A protein surface that mixes charged and apolar side chains poses a double problem: a binder must cover the greasy parts without leaving any charge stripped of water and short of a partner. The site studied here, a largely helical patch on adenosylmethionine decarboxylase from Actinomycetota, was a surface of that kind. The binder was a 113-residue nanobody. Every structure and outcome below reflects how a prediction model saw the interface, and none was measured at the bench.

Target sequence: MRLYAMDAWVRRPAVLTDVGTLRTSMYAAAEAGGATVVGEEFFVFPNGAVTGVLVLAQSHLSIHTWPELSLANVDLLSYGELRGDVVLRVLEERLDVERMNVTCIERAVG

Starting nanobody: DVQLQASGGGSVQAGGSLRLSCVASQNMSDFDFTGWYRQVPGSQRERVALIVDDVPSYAGSVEGRFTISRDNAKNSIYLQMNNLKPEDSAVYYCRAFSEGSYWGQGTQVTVSS

In silico complex, binder last:
């Protein structure tokens, strides 16, 4: 399985303090990639930054936003038939990403 | 508040076709995504086809045989199912998502060999 680490610089940093939009964007991305969302946790810091996690069946999708840097750090553990490329593409489009870096690491399964 | 009405299920022989319909009580453009799921007894619901940001996507097991479409004027989504196989037998549910999930009541599809 693969761990994707995406660093995304967004054109409009207001999205990075909008927990509602971040949540629905993460759900849309996960489902489009073929994941089943079984849990969630979101926290909004005093400066408006958001940390959010979706628990997927045997994996996860997380986001940490840095509004002052116009930056979101996204982690996706991709397992089985989950299309990690689709997940990241939906997030790229919905967050209006200007520039991004993606690192992919192989993870042991057994 | 949001209601979804699914229809179009039935019994067909393998190789046959069916078209499922789902009508929403509000505009389909109000949702972050819409689509079709299916469930056999004893299993979890699985994704069949979704429309996310006007882009359809499919489970690998149905790609090339099923087509999802949306008609915003009729508040509807559809699933055209061609070349049906016995393993496609399931209850099919439509789903719409905004802040939470809304599910149709399901429609049974039965494919005989």
């Amino acid at each position: 399985m693969r761990l994707y680490a995406m660093d995304a610089w967004v054109r409009r940093p207001a999205v990075l303090t909008d927990v509602g939009t971040l949540r629905t964007s993460m759900y849309a991305a996960a489902e489009a990639g073929g994941a089943t969302v079984v849990g969630e946790e979101f926290f909004v810091f005093p400066n408006g930054a958001v940390t959010g996690v979706l628990v997927l069946a045997q994996s996860h999708l997380s986001i940490h936003t840095w509004p002052e840097l116009s930056l979101a750090n996204v982690d996706l553990l991709s397992y089985g038939e989950l299309r990690g490329d689709v997940v990241l593409r939906v997030l790229e489009e919905r967050l209006d990403v200007e520039r991004m870096n993606v690192t992919c690491i192989e993870r042991a399964v057994g | 508040d949001v209601q979804l009405q699914a229809s179009g299920g039935g019994s067909v022989q393998a190789g046959g076709s069916l078209r499922l319909s789902c009508v929403a009580s509000q505009n389909m453009s109000d949702f972050d995504f819409t689509g079709w799921y299916r469930q056999v007894p004893g299993s979890q619901r699985e994704r069949v086809a979704l429309i996310v940001d006007d882009v359809p996507s499919y489970a690998g097991s149905v790609e090339g045989r099923f087509t999802i479409s949306r008609d915003n004027a009729k508040n509807s989504i559809y699933l055209q199912m061609n070349n049906l196989k016995p393993e496609d037998s399931a209850v099919y549910y439509c789903r719409a998502f905004s802040e939470g999930s809304y599910w149709g009541q399901g429609t049974q599809v039965t494919v005989s060999s």

Residues are numbered sequentially along each chain, not by an antibody scheme. At the start, binder F33 (CDR1) lay against target A28 and E31, and binder F97 (CDR3) against target T24 and Y27. Binder Y37, L50 and R95 gathered around target E31, while binder D32 and D53 formed salt bridges with target R94. Each trial edited the best nanobody so far, called the parent.

## Trial 1

We assessed T34→V + P56→I, in CDR1 and CDR2; the predicted verdict was beneficial. Neither position held a steady target contact before or after, and binder D53 lost its packing against target R94, so the contacts did not explain the gain. Removing a hydroxyl and a backbone-constraining proline may have changed how the loops sat. Both edits were carried forward.

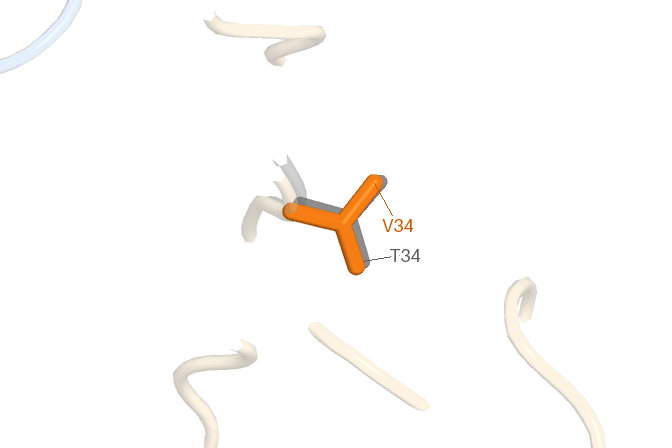
Close-up of T34→V, with no target residue near enough to draw; in the close-ups, old side chains are gray, new ones orange and target residues blue. Throughout, dashed lines are the polar contacts of just the one model drawn; some don't hold up in repeat predictions, and the text doesn't count them.

## Trial 2

In our computational screen, S57→T + S98→T was predicted to leave binding about unchanged. In CDR2, binder S57 had packed against target A32 and hydrogen-bonded to its backbone, whereas threonine only grazed it. In CDR3, the new T98 brushed target R23 and T24, which serine had not steadily reached. The lost hydrogen bond appeared dispensable, and the parent stayed.

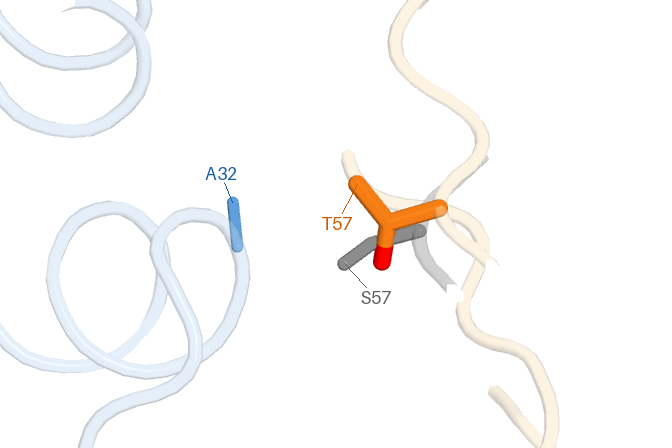
S57→T beside target A32.

## Trial 3

Carrying L50→M + F97→L, the nanobody was predicted to be a far weaker binder than the parent. Binder L50, in CDR2, had rested against target E31, and F97 had covered target T24 and Y27. The variant could not be placed reliably on the target. Both replacements were hydrophobic, which suggested that shape mattered at one or both positions.

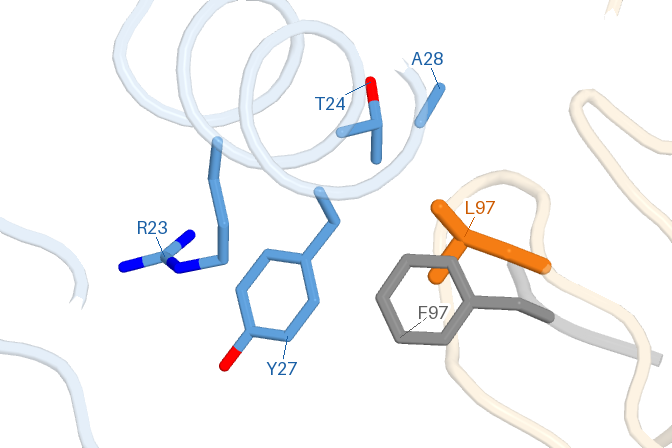
F97→L with target R23, T24, Y27 and A28.

## Trial 4

For F33→Y + F97→M, modelled binding was much lower. In the parent, these two binder rings together covered target T24, Y27, A28 and E31; the variant had no dependable binding geometry. Tyrosine added a hydroxyl that would need room and a partner, and methionine traded a flat ring for a flexible chain. Either could have been responsible.

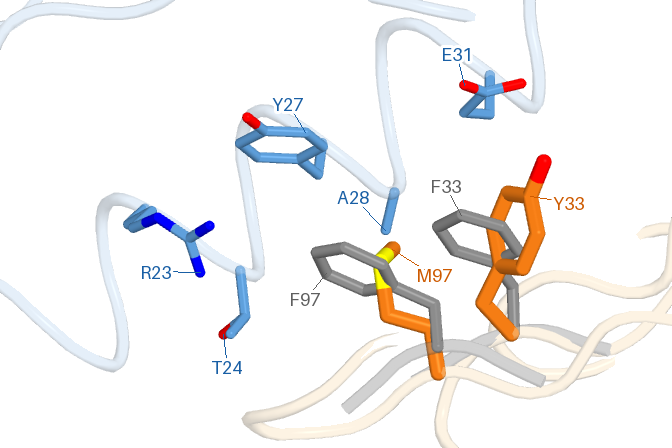
F33→Y + F97→M laid onto the parent's pose, with target R23, T24, Y27, A28 and E31.

## Trial 5

M28→L + S57→T amounted to a roughly neutral change in predicted binding. Binder position 28, in CDR1, had no steady target contact with either side chain, and T57 again gave up the hydrogen bond to target A32. Binder framework residue R47 gained a salt bridge to target E31 and hydrogen bonds to the backbone of target G34 and A35. These brought no net benefit, and the parent was kept.

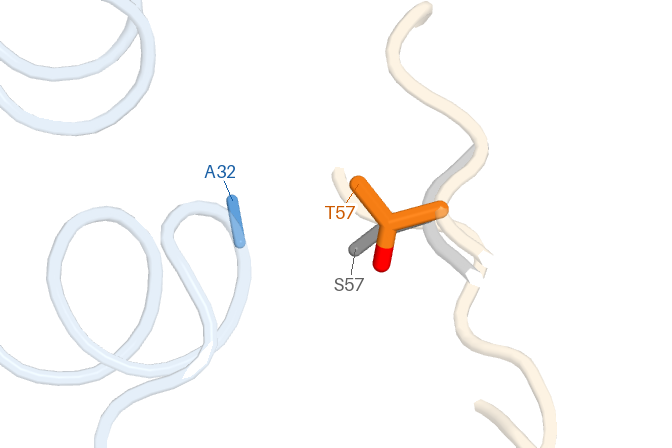
S57→T next to target A32.

## Trial 6

Under S57→N + F97→E, computed affinity went down sharply. Binder N57 preserved the hydrogen bond to the backbone of target A32, though not the packing. Binder E97 lost the ring's contacts with target T24 and Y27, and nearby binder E99 lost its backbone hydrogen bond to target R23. Binder R47 gained one to the backbone of target G34. A carboxylate is a poor cover for an aromatic surface, making F97→E the likelier cause, although it was not tested alone.

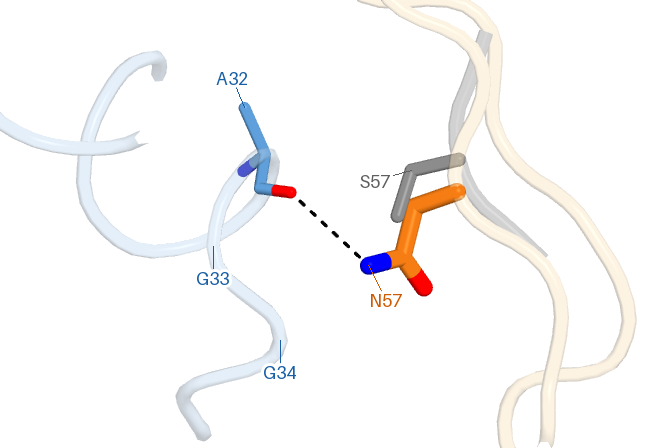
S57→N with target A32, G33 and G34.

## Trial 7

We assessed D54→S + V55→I, both in CDR2; the verdict on modelled binding was beneficial. Binder D54 had made no steady contact, but serine hydrogen-bonded to target E93. Binder V55 had only skimmed target V86 and V90, whereas the longer isoleucine packed against target R89, V90 and E93. Binder V52 lost contact with target A32.

The chemistry suggested two gains: a hydroxyl donor replaced an acid near a glutamate, and an extra carbon reached an apolar patch formed by a valine and the stems of two charged side chains. Their shares could not be separated. This variant became the parent.

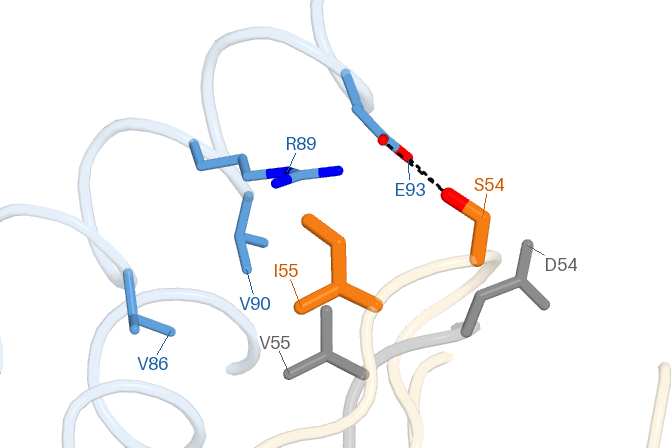
D54→S + V55→I with target V86, R89, V90 and E93.

## Trial 8

In our computational screen, D53→L + I55→Y was predicted to weaken binding greatly. In CDR2, leucine packed against target E93 and R94 but could not replace the salt bridge from binder D53 to that arginine. Tyrosine touched the same three target residues as isoleucine had, while binder R47 slipped off target G34. Added packing seemed a poor exchange for a charge pair, though the bulkier ring may also have cost something.

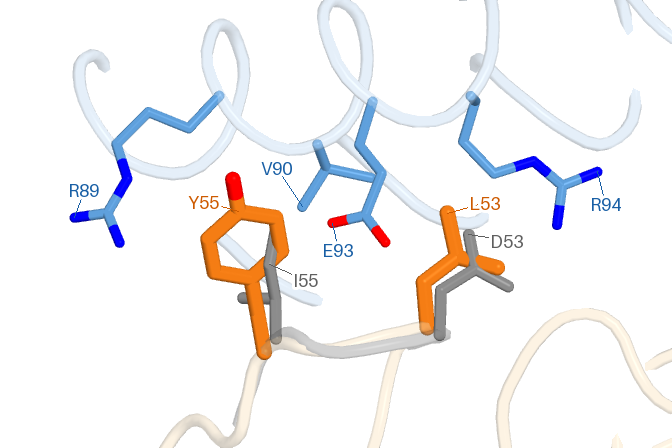
D53→L + I55→Y with target R89, V90, E93 and R94.

## Trial 9

Carrying D53→N + I55→S, the nanobody was expected to bind far more weakly than the parent. Binder N53 packed against target R94 and hydrogen-bonded to it, but lacked the charge for a salt bridge. Binder S55 hydrogen-bonded to target E93 and gave up isoleucine's packing. Binder D32 and V52 also lost packing on target R94 and V90, respectively, while binder S57 gained some on target A32. Neutral hydrogen bonds apparently could not replace both a charge pair and an apolar contact.

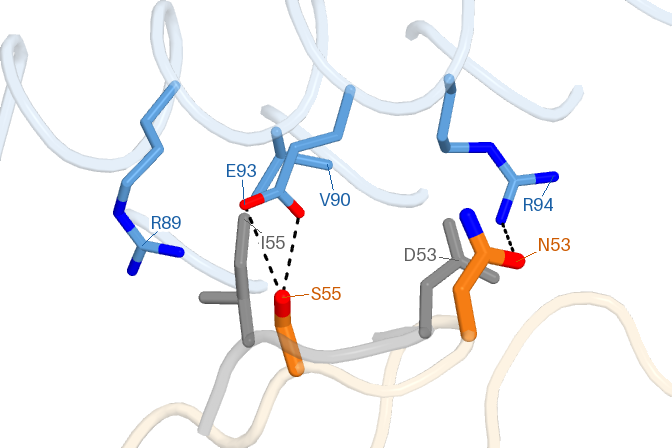
D53→N + I55→S with target R89, V90, E93 and R94.

## Trial 10

For L50→F + I55→R, predicted binding was lower. Binder F50 still lay against target E31. Binder R55 kept contact with target V90 and formed a salt bridge with target E93, but brought its positive charge close to target R89.

The surroundings rearranged too: binder V52 moved from target V90 to E31 and A32, binder S54 and S57 lost their hydrogen bonds, and binder R47 paired with target E31. Repulsion and a displaced CDR2 plausibly outweighed the new salt bridges.

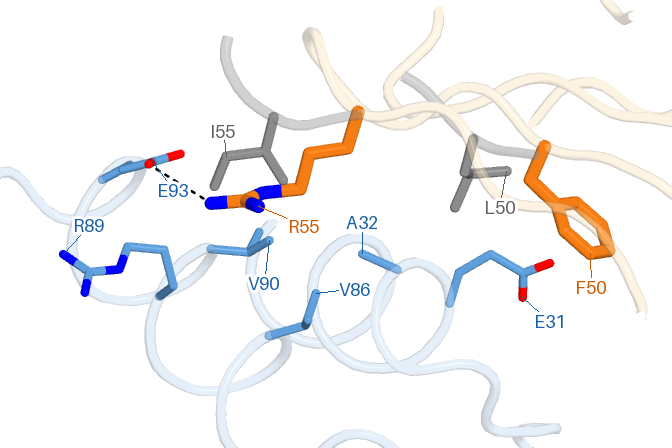
L50→F + I55→R with target E31, A32, V86, R89, V90 and E93.

## Trial 11

S54→D + I56→A amounted to a large downgrade in computed binding. Restoring the binder's aspartate removed the hydrogen bond to target E93, and position 56 made no steady contact either way. The unedited binder I55 lost its packing on target R89, V90 and E93, while binder V52 regained target A32. Charge repulsion, loss of support from I56, or both may have shifted the loop.

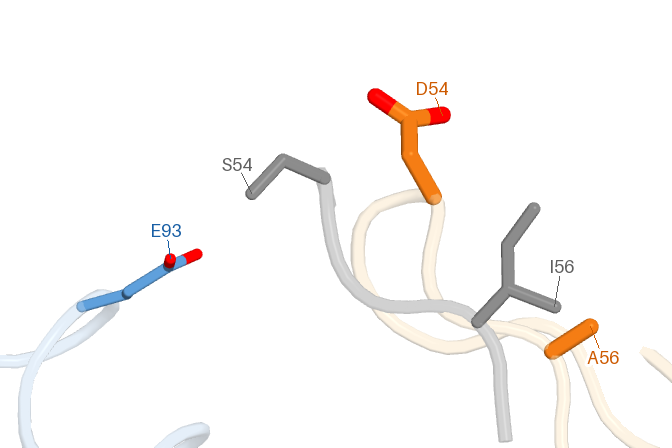
S54→D + I56→A near target E93.

## Trial 12

Under L50→W + R95→S, predicted affinity fell steeply. Both binder positions had engaged target E31, L50 by packing and R95, in CDR3, by a salt bridge. No credible bound arrangement emerged for the variant. Serine removed the glutamate's counter-charge, and tryptophan may have crowded the space beside it.

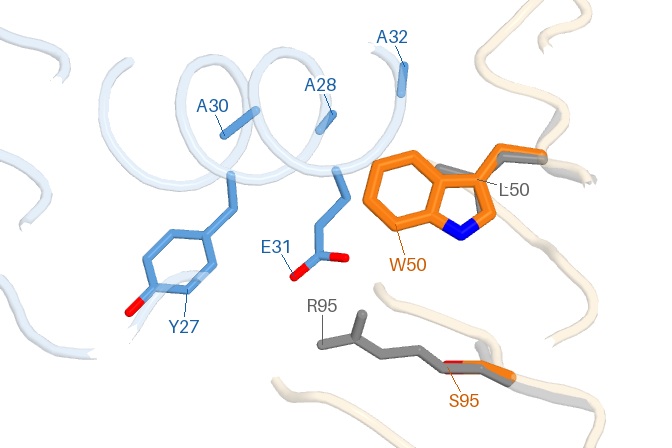
L50→W + R95→S laid onto the parent's pose, with target Y27, A28, A30, E31 and A32.

## Trial 13

We assessed F33→W + L50→Q; the predicted verdict was strongly detrimental. Binder F33 had covered target Y27, A28 and E31, with binder L50 also against E31. The variant's placement was too uncertain to assign new contacts. A larger ring and a polar amide could each have disturbed the close apolar packing around that glutamate.

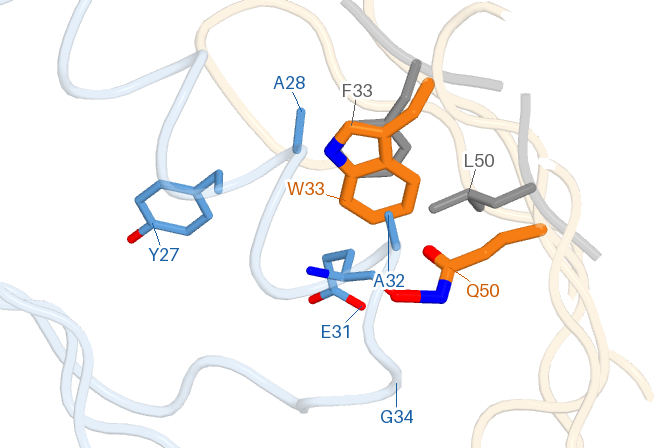
F33→W + L50→Q with target Y27, A28, E31, A32 and G34.

## Trial 14

In our computational screen, D53→Q + F97→I was predicted to weaken binding severely. Glutamine removed the charge that had paired with target R94, and isoleucine removed the ring that had covered target T24 and Y27. The model settled on no trustworthy complex, so the loss could not be apportioned between the two sites.

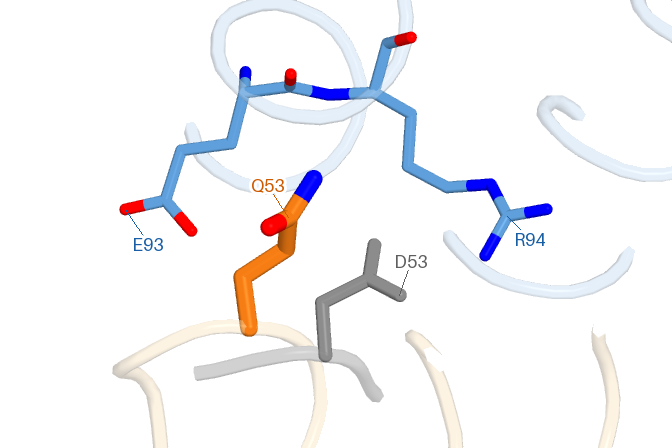
D53→Q with target E93 and R94.

## Trial 15

Carrying S54→G + F97→R, the nanobody was modelled as a much weaker binder than the parent. Glycine had no hydroxyl to offer target E93. Binder R97 formed a salt bridge with target E31 in place of the packing on target T24 and Y27. Binder Y37 lost its hydrogen bond to target E31, and binder D32 its packing on target T24 and R94. New contacts elsewhere, including a salt bridge from binder E63 to target R83, suggested a shifted and less favorable fit.

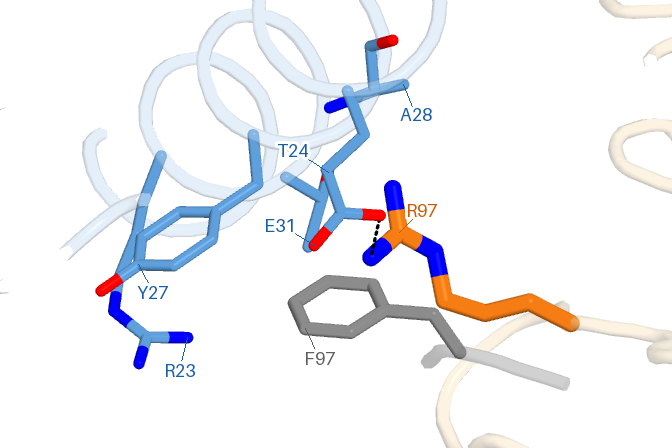
F97→R with target R23, T24, Y27, A28 and E31.

## Trial 16

For L50→F + F97→I, expected binding was far lower. The parent's contacts from these positions to target E31, T24 and Y27 gave way to an unresolved binding mode. Binder F50 had been compatible with a defined complex in trial 10, so suspicion fell more on the missing ring at 97, though the partner edits differed.

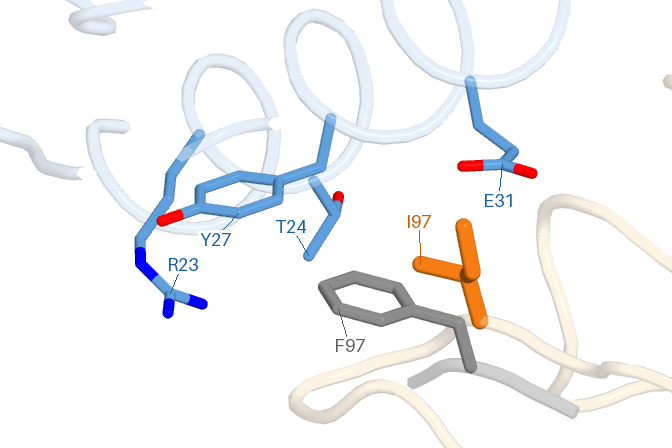
F97→I with target R23, T24, Y27 and E31.

## Trial 17

F33→W + S54→K amounted to a major downgrade in predicted binding. Binder W33 retained target A28 and E31 but lost target Y27. Lysine, despite its complementary charge, hardly reached target E93, where serine had made a hydrogen bond. Binder D32 and I55 also lost packing on target R94 and E93, respectively. The larger side chains seemed to fit less closely than those they replaced.

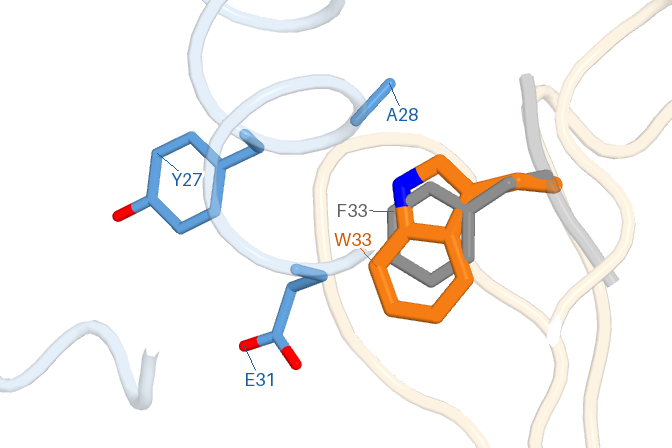
F33→W with target Y27, A28 and E31.

## Trial 18

Under M28→L + G100→N, computed affinity held about steady. Neither binder position, in CDR1 and CDR3 respectively, had a lasting target contact before or after, which probably explained the tolerance. The parent was retained.

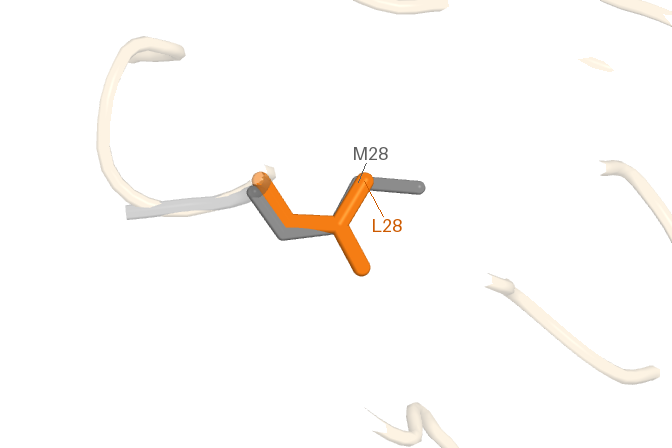
M28→L, with no target residue close enough to draw.

## The resulting design

The best design came from trial 7 and carried T34→V + D54→S + V55→I + P56→I. It was predicted to bind far better than the starting nanobody, with a confidently modelled interface.

Final sequence: DVQLQASGGGSVQAGGSLRLSCVASQNMSDFDFVGWYRQVPGSQRERVALIVDSIISYAGSVEGRFTISRDNAKNSIYLQMNNLKPEDSAVYYCRAFSEGSYWGQGTQVTVSS

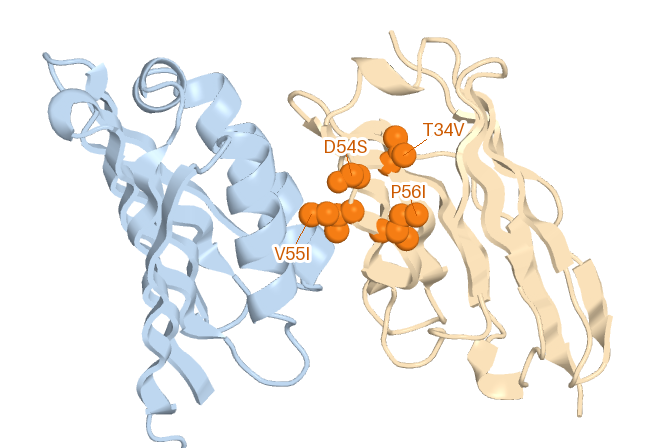
The whole final complex, with the target pale blue, the binder pale orange and side chains that differ from the start as orange spheres.

## What the predictions favored

Because edits came in pairs, these preferences remained inferences. Over target T24, Y27, A28 and E31, the predictions favored phenylalanine at binder 33 and 97; every variant replacing either fared far worse. Target E31 was best served by binder R95 for charge, Y37 for a hydrogen bond and a compact leucine at 50. Target R94 called for acids at binder 32 and 53.

At target R89, V90 and E93, the favored arrangement was a small hydroxyl donor at binder 54 beside a branched apolar side chain at 55, with V52 also on target V90. Binder V34 and I56 were worth keeping together despite making no steady contact, while positions 28, 57, 98 and 100 tolerated the conservative or small polar changes tried in the neutral trials.

The changes to avoid were losing or enlarging the phenylalanine rings, neutralizing binder 53 or 95, and placing like charges near target R89 or E93. New salt bridges did not rescue designs that gave up existing packing.